# A nanobody against a bacterial toxin

An arginine on a target loop stood at the heart of this site, between a hydrophobic patch of strands and a helix rich in charged residues. The target was the toxin component of a bacterial toxin-antitoxin system. All structures and effects on binding were computed by a prediction model, not measured.

Target: MEFEFDSNKSAINKTKHGIDFIEAQKLWTDVNRIEISARTEDEARFLVIAKIADKHWSGVITYRNDKIRIISVRRSRNEEVKIYES

Starting nanobody: QVQLQESGGGLVQPGGSLRLSCAASGSVSVILSRGWYRQAPGKQRELVAAITLIGSTDYADSVKGRFTISRDNAKNTVYLQMNSLKPEDTAVYYCTARNMFTDTEYWGQGTQVTVSS

Here is the predicted structure of the unmutated complex.
């Protein structure tokens, strides 16, 4: 499983949401993670809902050349937690 | 690019029922959840009910057992069935939707519900 991301966006994400895109890769260690797809105008995007320890995180990603491109990550909203726990 | 159209508000006596509807159009595939908020005069907006794309629901304690949120995915429409209405349910009711990928929230214009003798 290989990841890619914009390093400047990763640093901004850390400042804004308390997690960078290296740390966010731990979401893929959660075997119970949920992945939901929707097509945007440009490409298919996915919402990944997973736990790191006891906290729920939601990531926006796309797939490029068999790599996971991380676009953003934040603490899960209440409705995202409900989806994960259902 | 999501538009929400509400209907079904009005005046009703205590103990009565109303059904609110909210049709969504536009980029509906990006919607994570739909819901209803209400705001009474001089008060803050409060969540009434919400439903996710997989059907999980949430309700304010004050409406549990009386209100039911449901959806019709073929029509991109959510409903709020309001039973056993009380004067304290008087408010403007707003339907809402949340974008899956961004912080964007979409809001209807609101529909008045008045519960009065």

Numbering is sequential along each chain and follows no antibody scheme. Initially, the binder's CDR3 backbone hydrogen-bonded to that arginine, R77, while its M100 and F101 covered the strands. CDR1 and CDR2 met the helix around target E79, K82 and I83.

1. The first mutant combined S33→N in CDR1 with T52→G in CDR2, and computed binding went down sharply. Binder S33 had hydrogen-bonded to target E79, and T52 had rested against target E79 and I83. The mutant could not be placed reliably. Glycine may have removed support for the helix, or asparagine fitted poorly. The starting design remained the parent sequence.

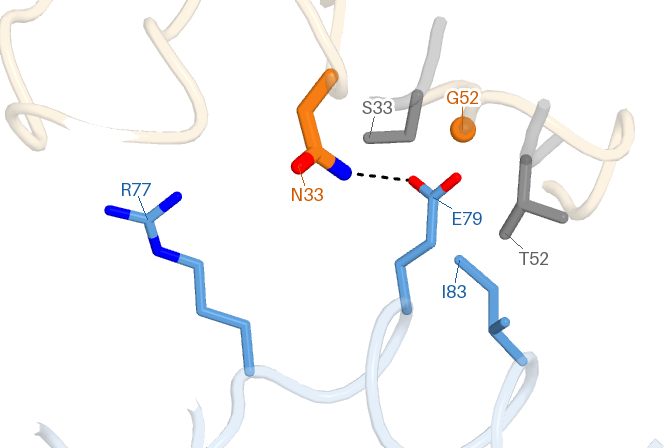
S33→N and T52→G are shown with target R77, E79 and I83, with old side chains gray, new ones orange and target residues blue. In every panel, a dashed line is a polar contact in that particular model; the text goes by what most predictions agree on, which may be fewer bonds.

2. With D58→K in CDR2 and R98→D in CDR3, predicted affinity was far lower. Binder D58 had lain against target K82, and R98 had formed a salt bridge with target E79. No dependable complex emerged, but each reversal would put like charges together, making repulsion a plausible cause.

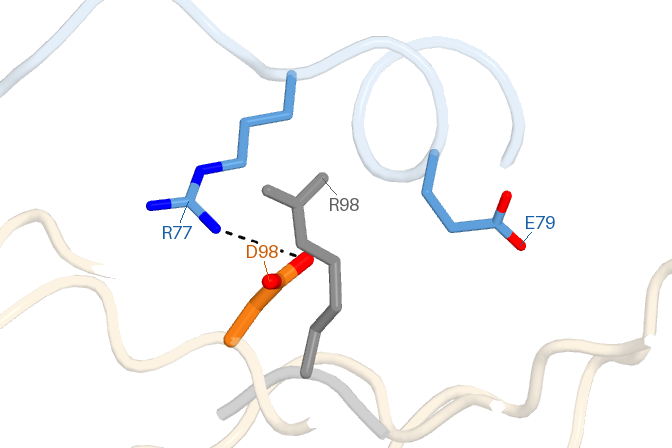
R98→D is shown beside target R77 and E79.

3. S56→V in CDR2 and N99→H in CDR3 made computed binding go up, and both entered the parent sequence. Valine, like serine, only grazed target K82 and S86, and histidine kept the backbone hydrogen bond to target R77. Elsewhere, binder D58 gained a salt bridge with target K82, while L32 and T52 lost contact with target E79. The benefit may therefore have been indirect.

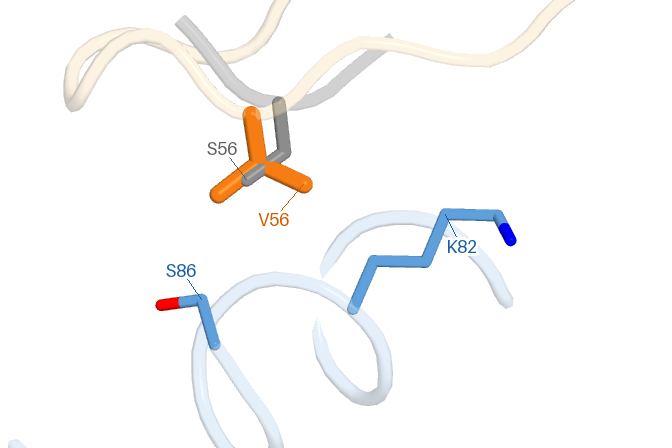
S56→V is shown with target K82 and S86.

4. The mutant carrying S29→W in CDR1 and I54→L in CDR2 was expected to be a weaker binder. Tryptophan turned a glancing contact into a hydrogen bond to the backbone of target R39, and residue 54 shifted from target I83 to I36. Binder L32 and V56 also gained packing, so the contacts did not explain the decline.

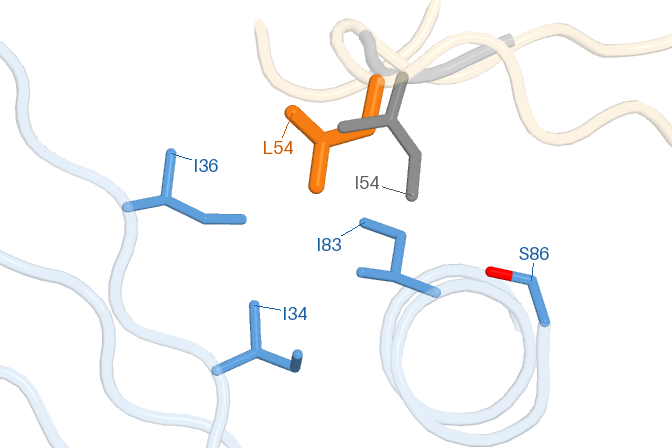
I54→L is shown among target I34, I36, I83 and S86.

5. After V30→L in CDR1 and M100→I in CDR3, predicted affinity was higher, and both substitutions were kept. Valine had only brushed target R39, whereas the longer leucine reached T40. Isoleucine preserved methionine's contacts with target I36, A38, L47 and R77, although binder L32 lost target I83. Either leucine's reach or a less flexible side chain on the hydrophobic strands could have helped.

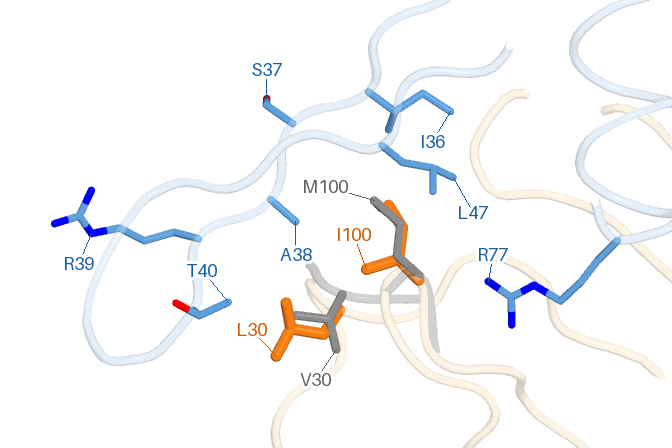
M100→I and V30→L are shown with target I36, A38, R39, T40, L47 and R77.

6. L30→E in CDR1 was paired with D58→E in CDR2, and computed binding went down. Residue 30 gave up its packing on target T40 and merely skimmed that region. Binder E58 still touched target K82 and gained a hydrogen bond to N78, but lost the salt bridge. Keeping a charge did not guarantee keeping its pairing.

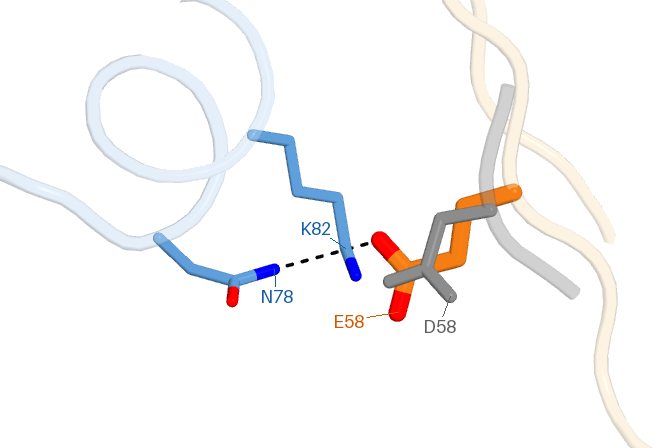
D58→E is shown near target N78 and K82.

7. T52→L and V56→S in CDR2, with R98→E in CDR3, gave a much lower predicted affinity. The old side chains had met target I83, K82 and E79, respectively, all on the helix. The mutant's position was uncertain. Replacing a salt-bridging arginine with an acid beside E79 was one likely cost, though the CDR2 substitutions could also have contributed.

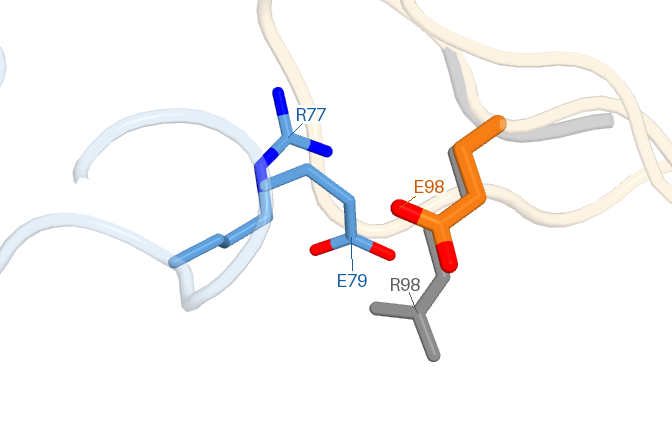
R98→E is shown with target R77 and E79.

8. With S29→A and S33→D, both in CDR1, the nanobody was expected to be a far weaker binder. Binder S29 had scarcely reached target A38, whereas S33 had sat against E79. No reliable arrangement was found, but an aspartate facing that glutamate seemed the likelier problem.

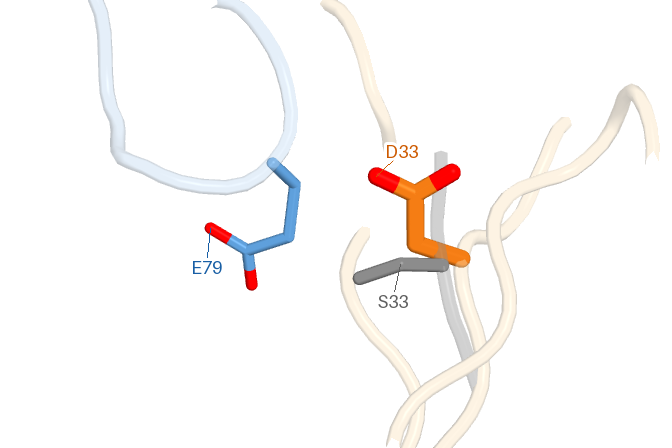
S33→D is shown beside target E79, with the mutant laid onto the earlier design's pose.

9. R34→T, I54→T and R98→L changed one residue in each CDR, and computed binding went up. Residue 34 had no stable target contact before or after, and T54 only brushed target I36 and I83, where isoleucine had packed on I83. L98 lost the salt bridge to target E79 but still lay against it. Leucine may have suited the carbon portion of that glutamate, although its contribution was not isolated. All three joined the parent sequence.

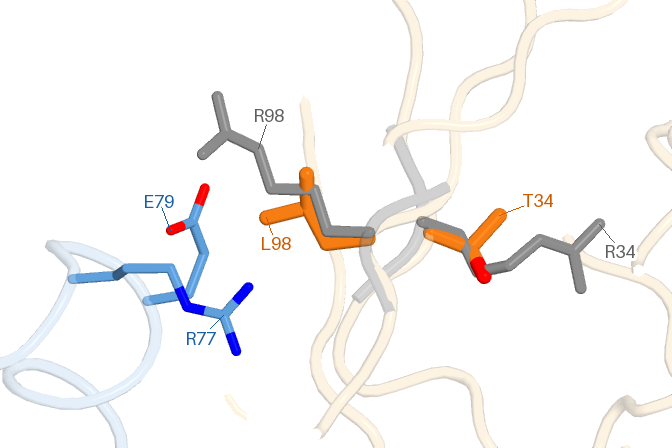
R98→L and R34→T are shown with target R77 and E79.

10. For T54→S in CDR2 with T102→R in CDR3, predicted affinity was lower. Serine lost a faint contact with target I36, and residue 102 kept its backbone hydrogen bond to target R77. These small differences explained little, although an added positive charge near target R74 and R77 may have been unfavorable.

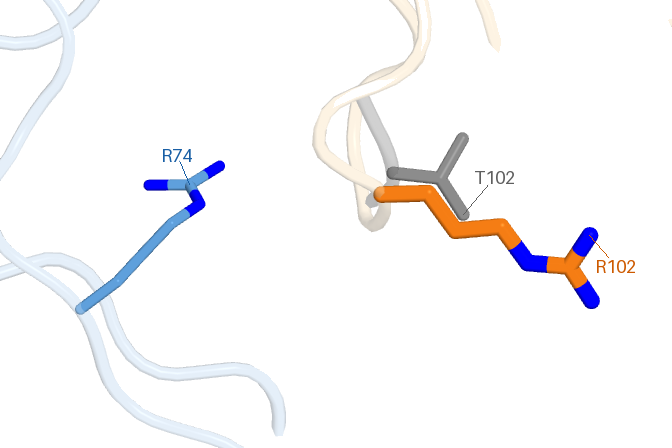
T102→R is shown near target R74.

11. L32→F in CDR1 and V56→S in CDR2 sent computed binding down steeply. Leucine had touched target E80, and phenylalanine added E79 and I83, but binder S33 and L98 both came away from E79. Serine also lost valine's packing on target K82 and S86. The larger ring may have displaced its neighbors while CDR2 loosened.

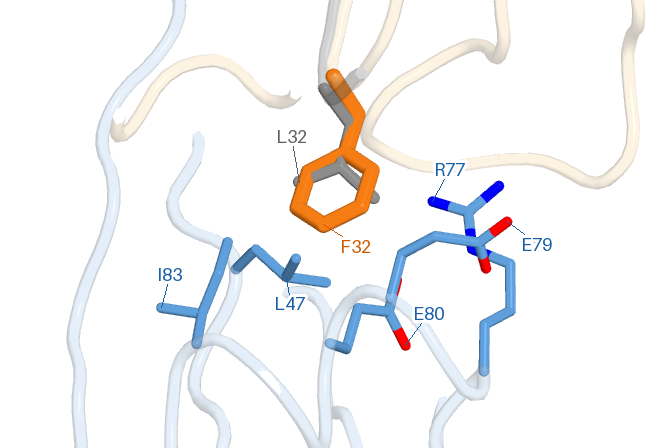
L32→F is shown among target L47, R77, E79, E80 and I83.

12. The mutant with L32→W in CDR1 and T52→L in CDR2 was expected to be a much weaker binder. The original residues had rested on target E80 and I83, respectively, and their replacements yielded no trustworthy complex. Enlarging both probably crowded the face of the helix.

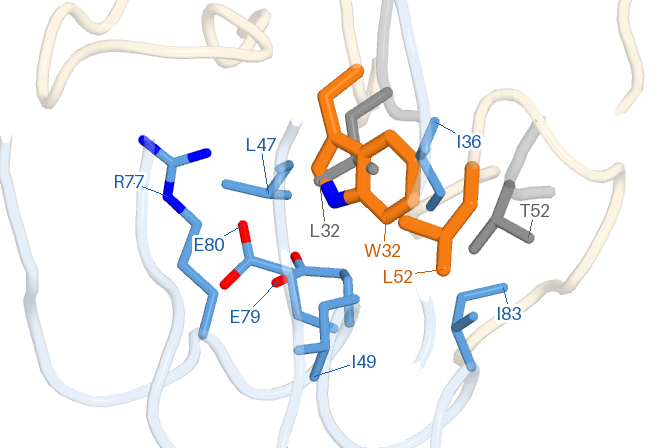
L32→W and T52→L are shown with target I36, L47, I49, R77, E79, E80 and I83.

13. L53→S and V56→Q in CDR2 came with F101→M in CDR3, and predicted affinity was far lower. Binder L53 had touched target I36, V56 had met K82 and S86, and F101 had spanned target A38, T40, R45, F46, L47 and V60. The mutant could not be positioned with confidence. Flexible methionine may have replaced the broad ring poorly, but the effects were inseparable.

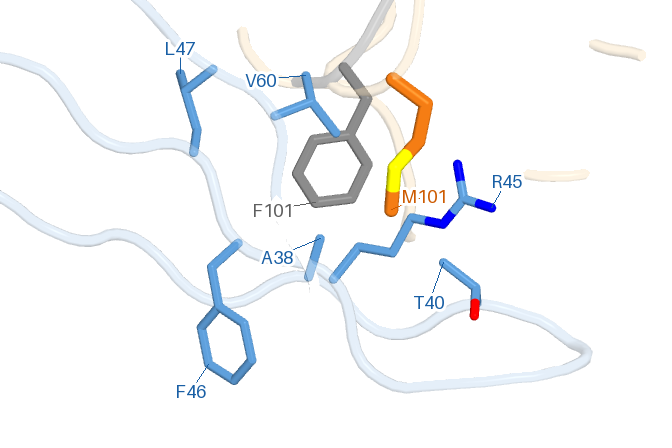
F101→M is shown among target A38, T40, R45, F46, L47 and V60.

14. With S29→D in CDR1 and L53→N in CDR2, computed binding was about unchanged, and the parent sequence stayed. Residue 29 remained peripheral, forming no salt bridge with target R39, and asparagine only grazed target I36, where leucine had packed. Binder L30, T54 and V56 gained contact with target T40, I36 and I83, respectively, perhaps compensating.

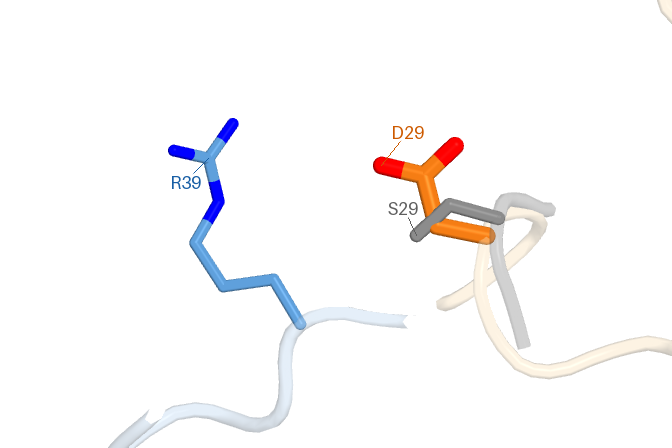
S29→D is shown near target R39.

15. L98→Y and I100→V, both in CDR3, made computed binding go down markedly. Binder L98 had lain on target E79, and I100 on target I36, A38 and L47. Without a dependable pose the cause was uncertain: tyrosine may have been too bulky beside the helix, or valine too short to cover the strands.

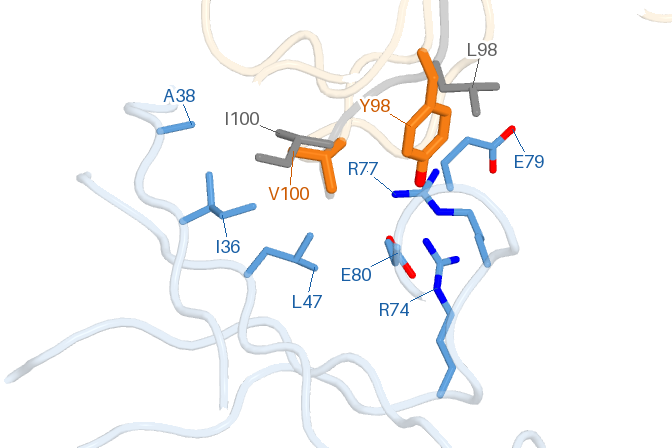
I100→V and L98→Y are shown with target I36, A38, L47, R77 and E79, with the mutant laid onto the earlier design's pose.

16. L32→F, L53→N and D103→G, one in each CDR, left predicted affinity much lower. Phenylalanine again spread across the helix as binder S33 lost target E79, and H99 and I100 lost their backbone hydrogen bonds to target R77. Residues 53 and 103 made only faint contacts. Since N53 had been tolerated in mutant 14, suspicion fell on the ring's bulk or on glycine loosening CDR3.

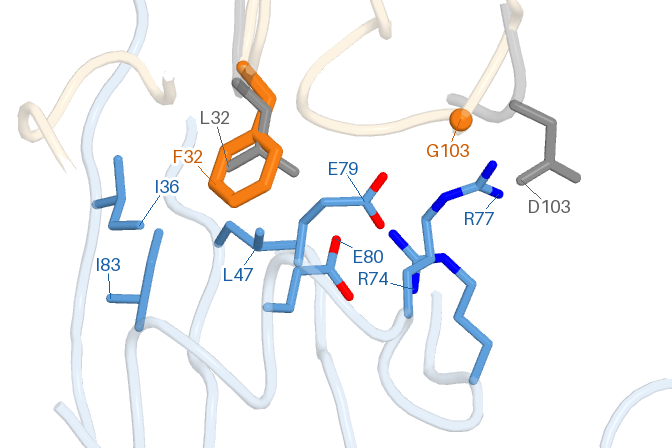
L32→F and D103→G are shown with target R74, R77, E79, E80 and I83.

17. Combining V56→I in CDR2 with L98→V and I100→Y in CDR3 was expected to give a far weaker binder. Binder V56 had met target K82 and S86, L98 had met E79, and I100 had covered the hydrophobic strands. No convincing placement emerged. Tyrosine may have overfilled isoleucine's space, and valine may have fallen short of E79.

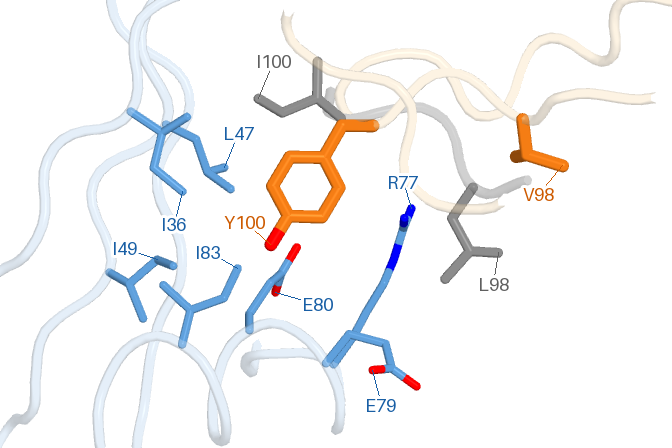
I100→Y and L98→V are shown with target I36, L47, I49, R77, E79, E80 and I83.

18. After S33→A in CDR1 and L53→N in CDR2, predicted affinity was about the same, and neither was kept. Alanine sat against target E79 as serine had, while asparagine again eased away from target I36. Set beside mutants 1 and 8, this suggested that small size mattered more than a hydroxyl at position 33.

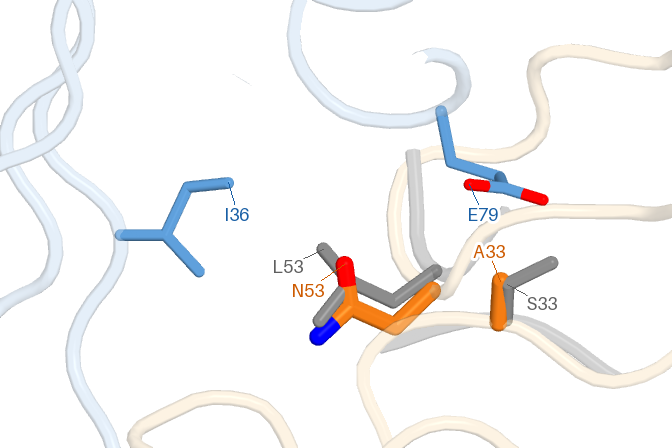
S33→A and L53→N are shown with target I36 and E79.

19. With L98→E, H99→D and T102→S in CDR3, computed binding went down greatly. Residue 98 exchanged packing on target E79 for a salt bridge with target R77, and residues 99 and 102 kept their backbone hydrogen bonds. Binder L32 gained target I83, while V56 lost K82. Added negative charge near target E79 and E80 may have outweighed the new bridge.

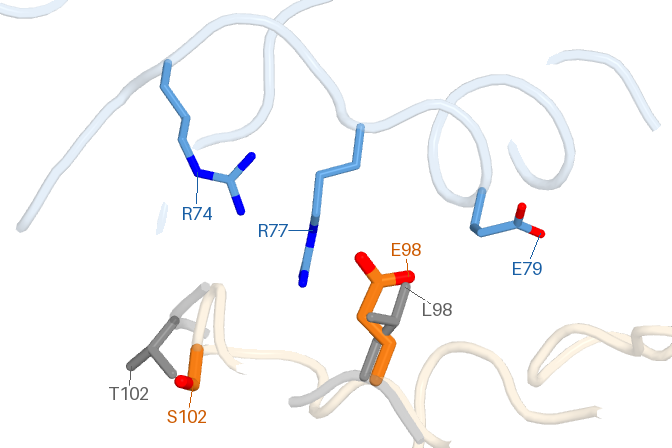
L98→E and T102→S are shown with target R74, R77 and E79.

The best design overall was mutant 9, with a predicted affinity far higher than the starting nanobody's and a confidently modelled interface. It carried V30→L, R34→T, I54→T, S56→V, R98→L, N99→H and M100→I.

Final nanobody: QVQLQESGGGLVQPGGSLRLSCAASGSVSLILSTGWYRQAPGKQRELVAAITLTGVTDYADSVKGRFTISRDNAKNTVYLQMNSLKPEDTAVYYCTALHIFTDTEYWGQGTQVTVSS

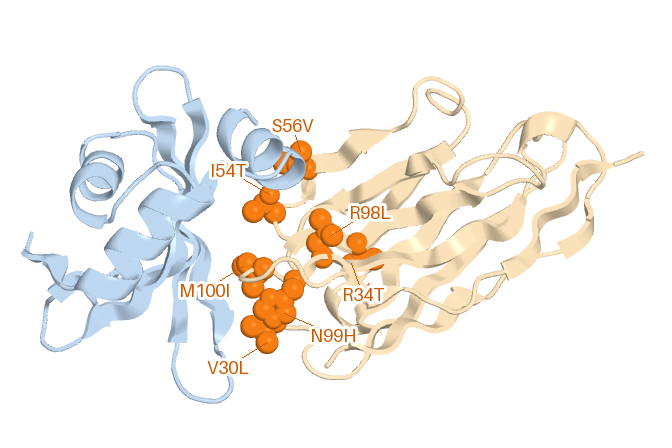
The whole final complex is shown with the target pale blue, the binder pale orange and side chains that differ from the start as orange spheres.

The predictions favored a binder that covered the target's strands with hydrophobic I100 and F101 and held target R77 through the backbone of residues 99, 100 and 102. Along the helix, they favored modest side chains: leucine at 32 against target E80, serine or alanine at 33 and leucine at 98 against E79, threonine at 52 against I83, and valine at 56 with aspartate at 58 against K82. Binder positions 29 and 53 were more forgiving, accepting aspartate and asparagine, respectively.

The predictions disfavored mutants with acids at binder positions 33 or 98, aromatic rings at 32, 98 or 100, or replacements for T52, D58 or F101. Because substitutions always came in groups, each preference remained an inference. Together they pointed to compact, uncharged packing around target E79, with the binder's negative charge placed opposite K82.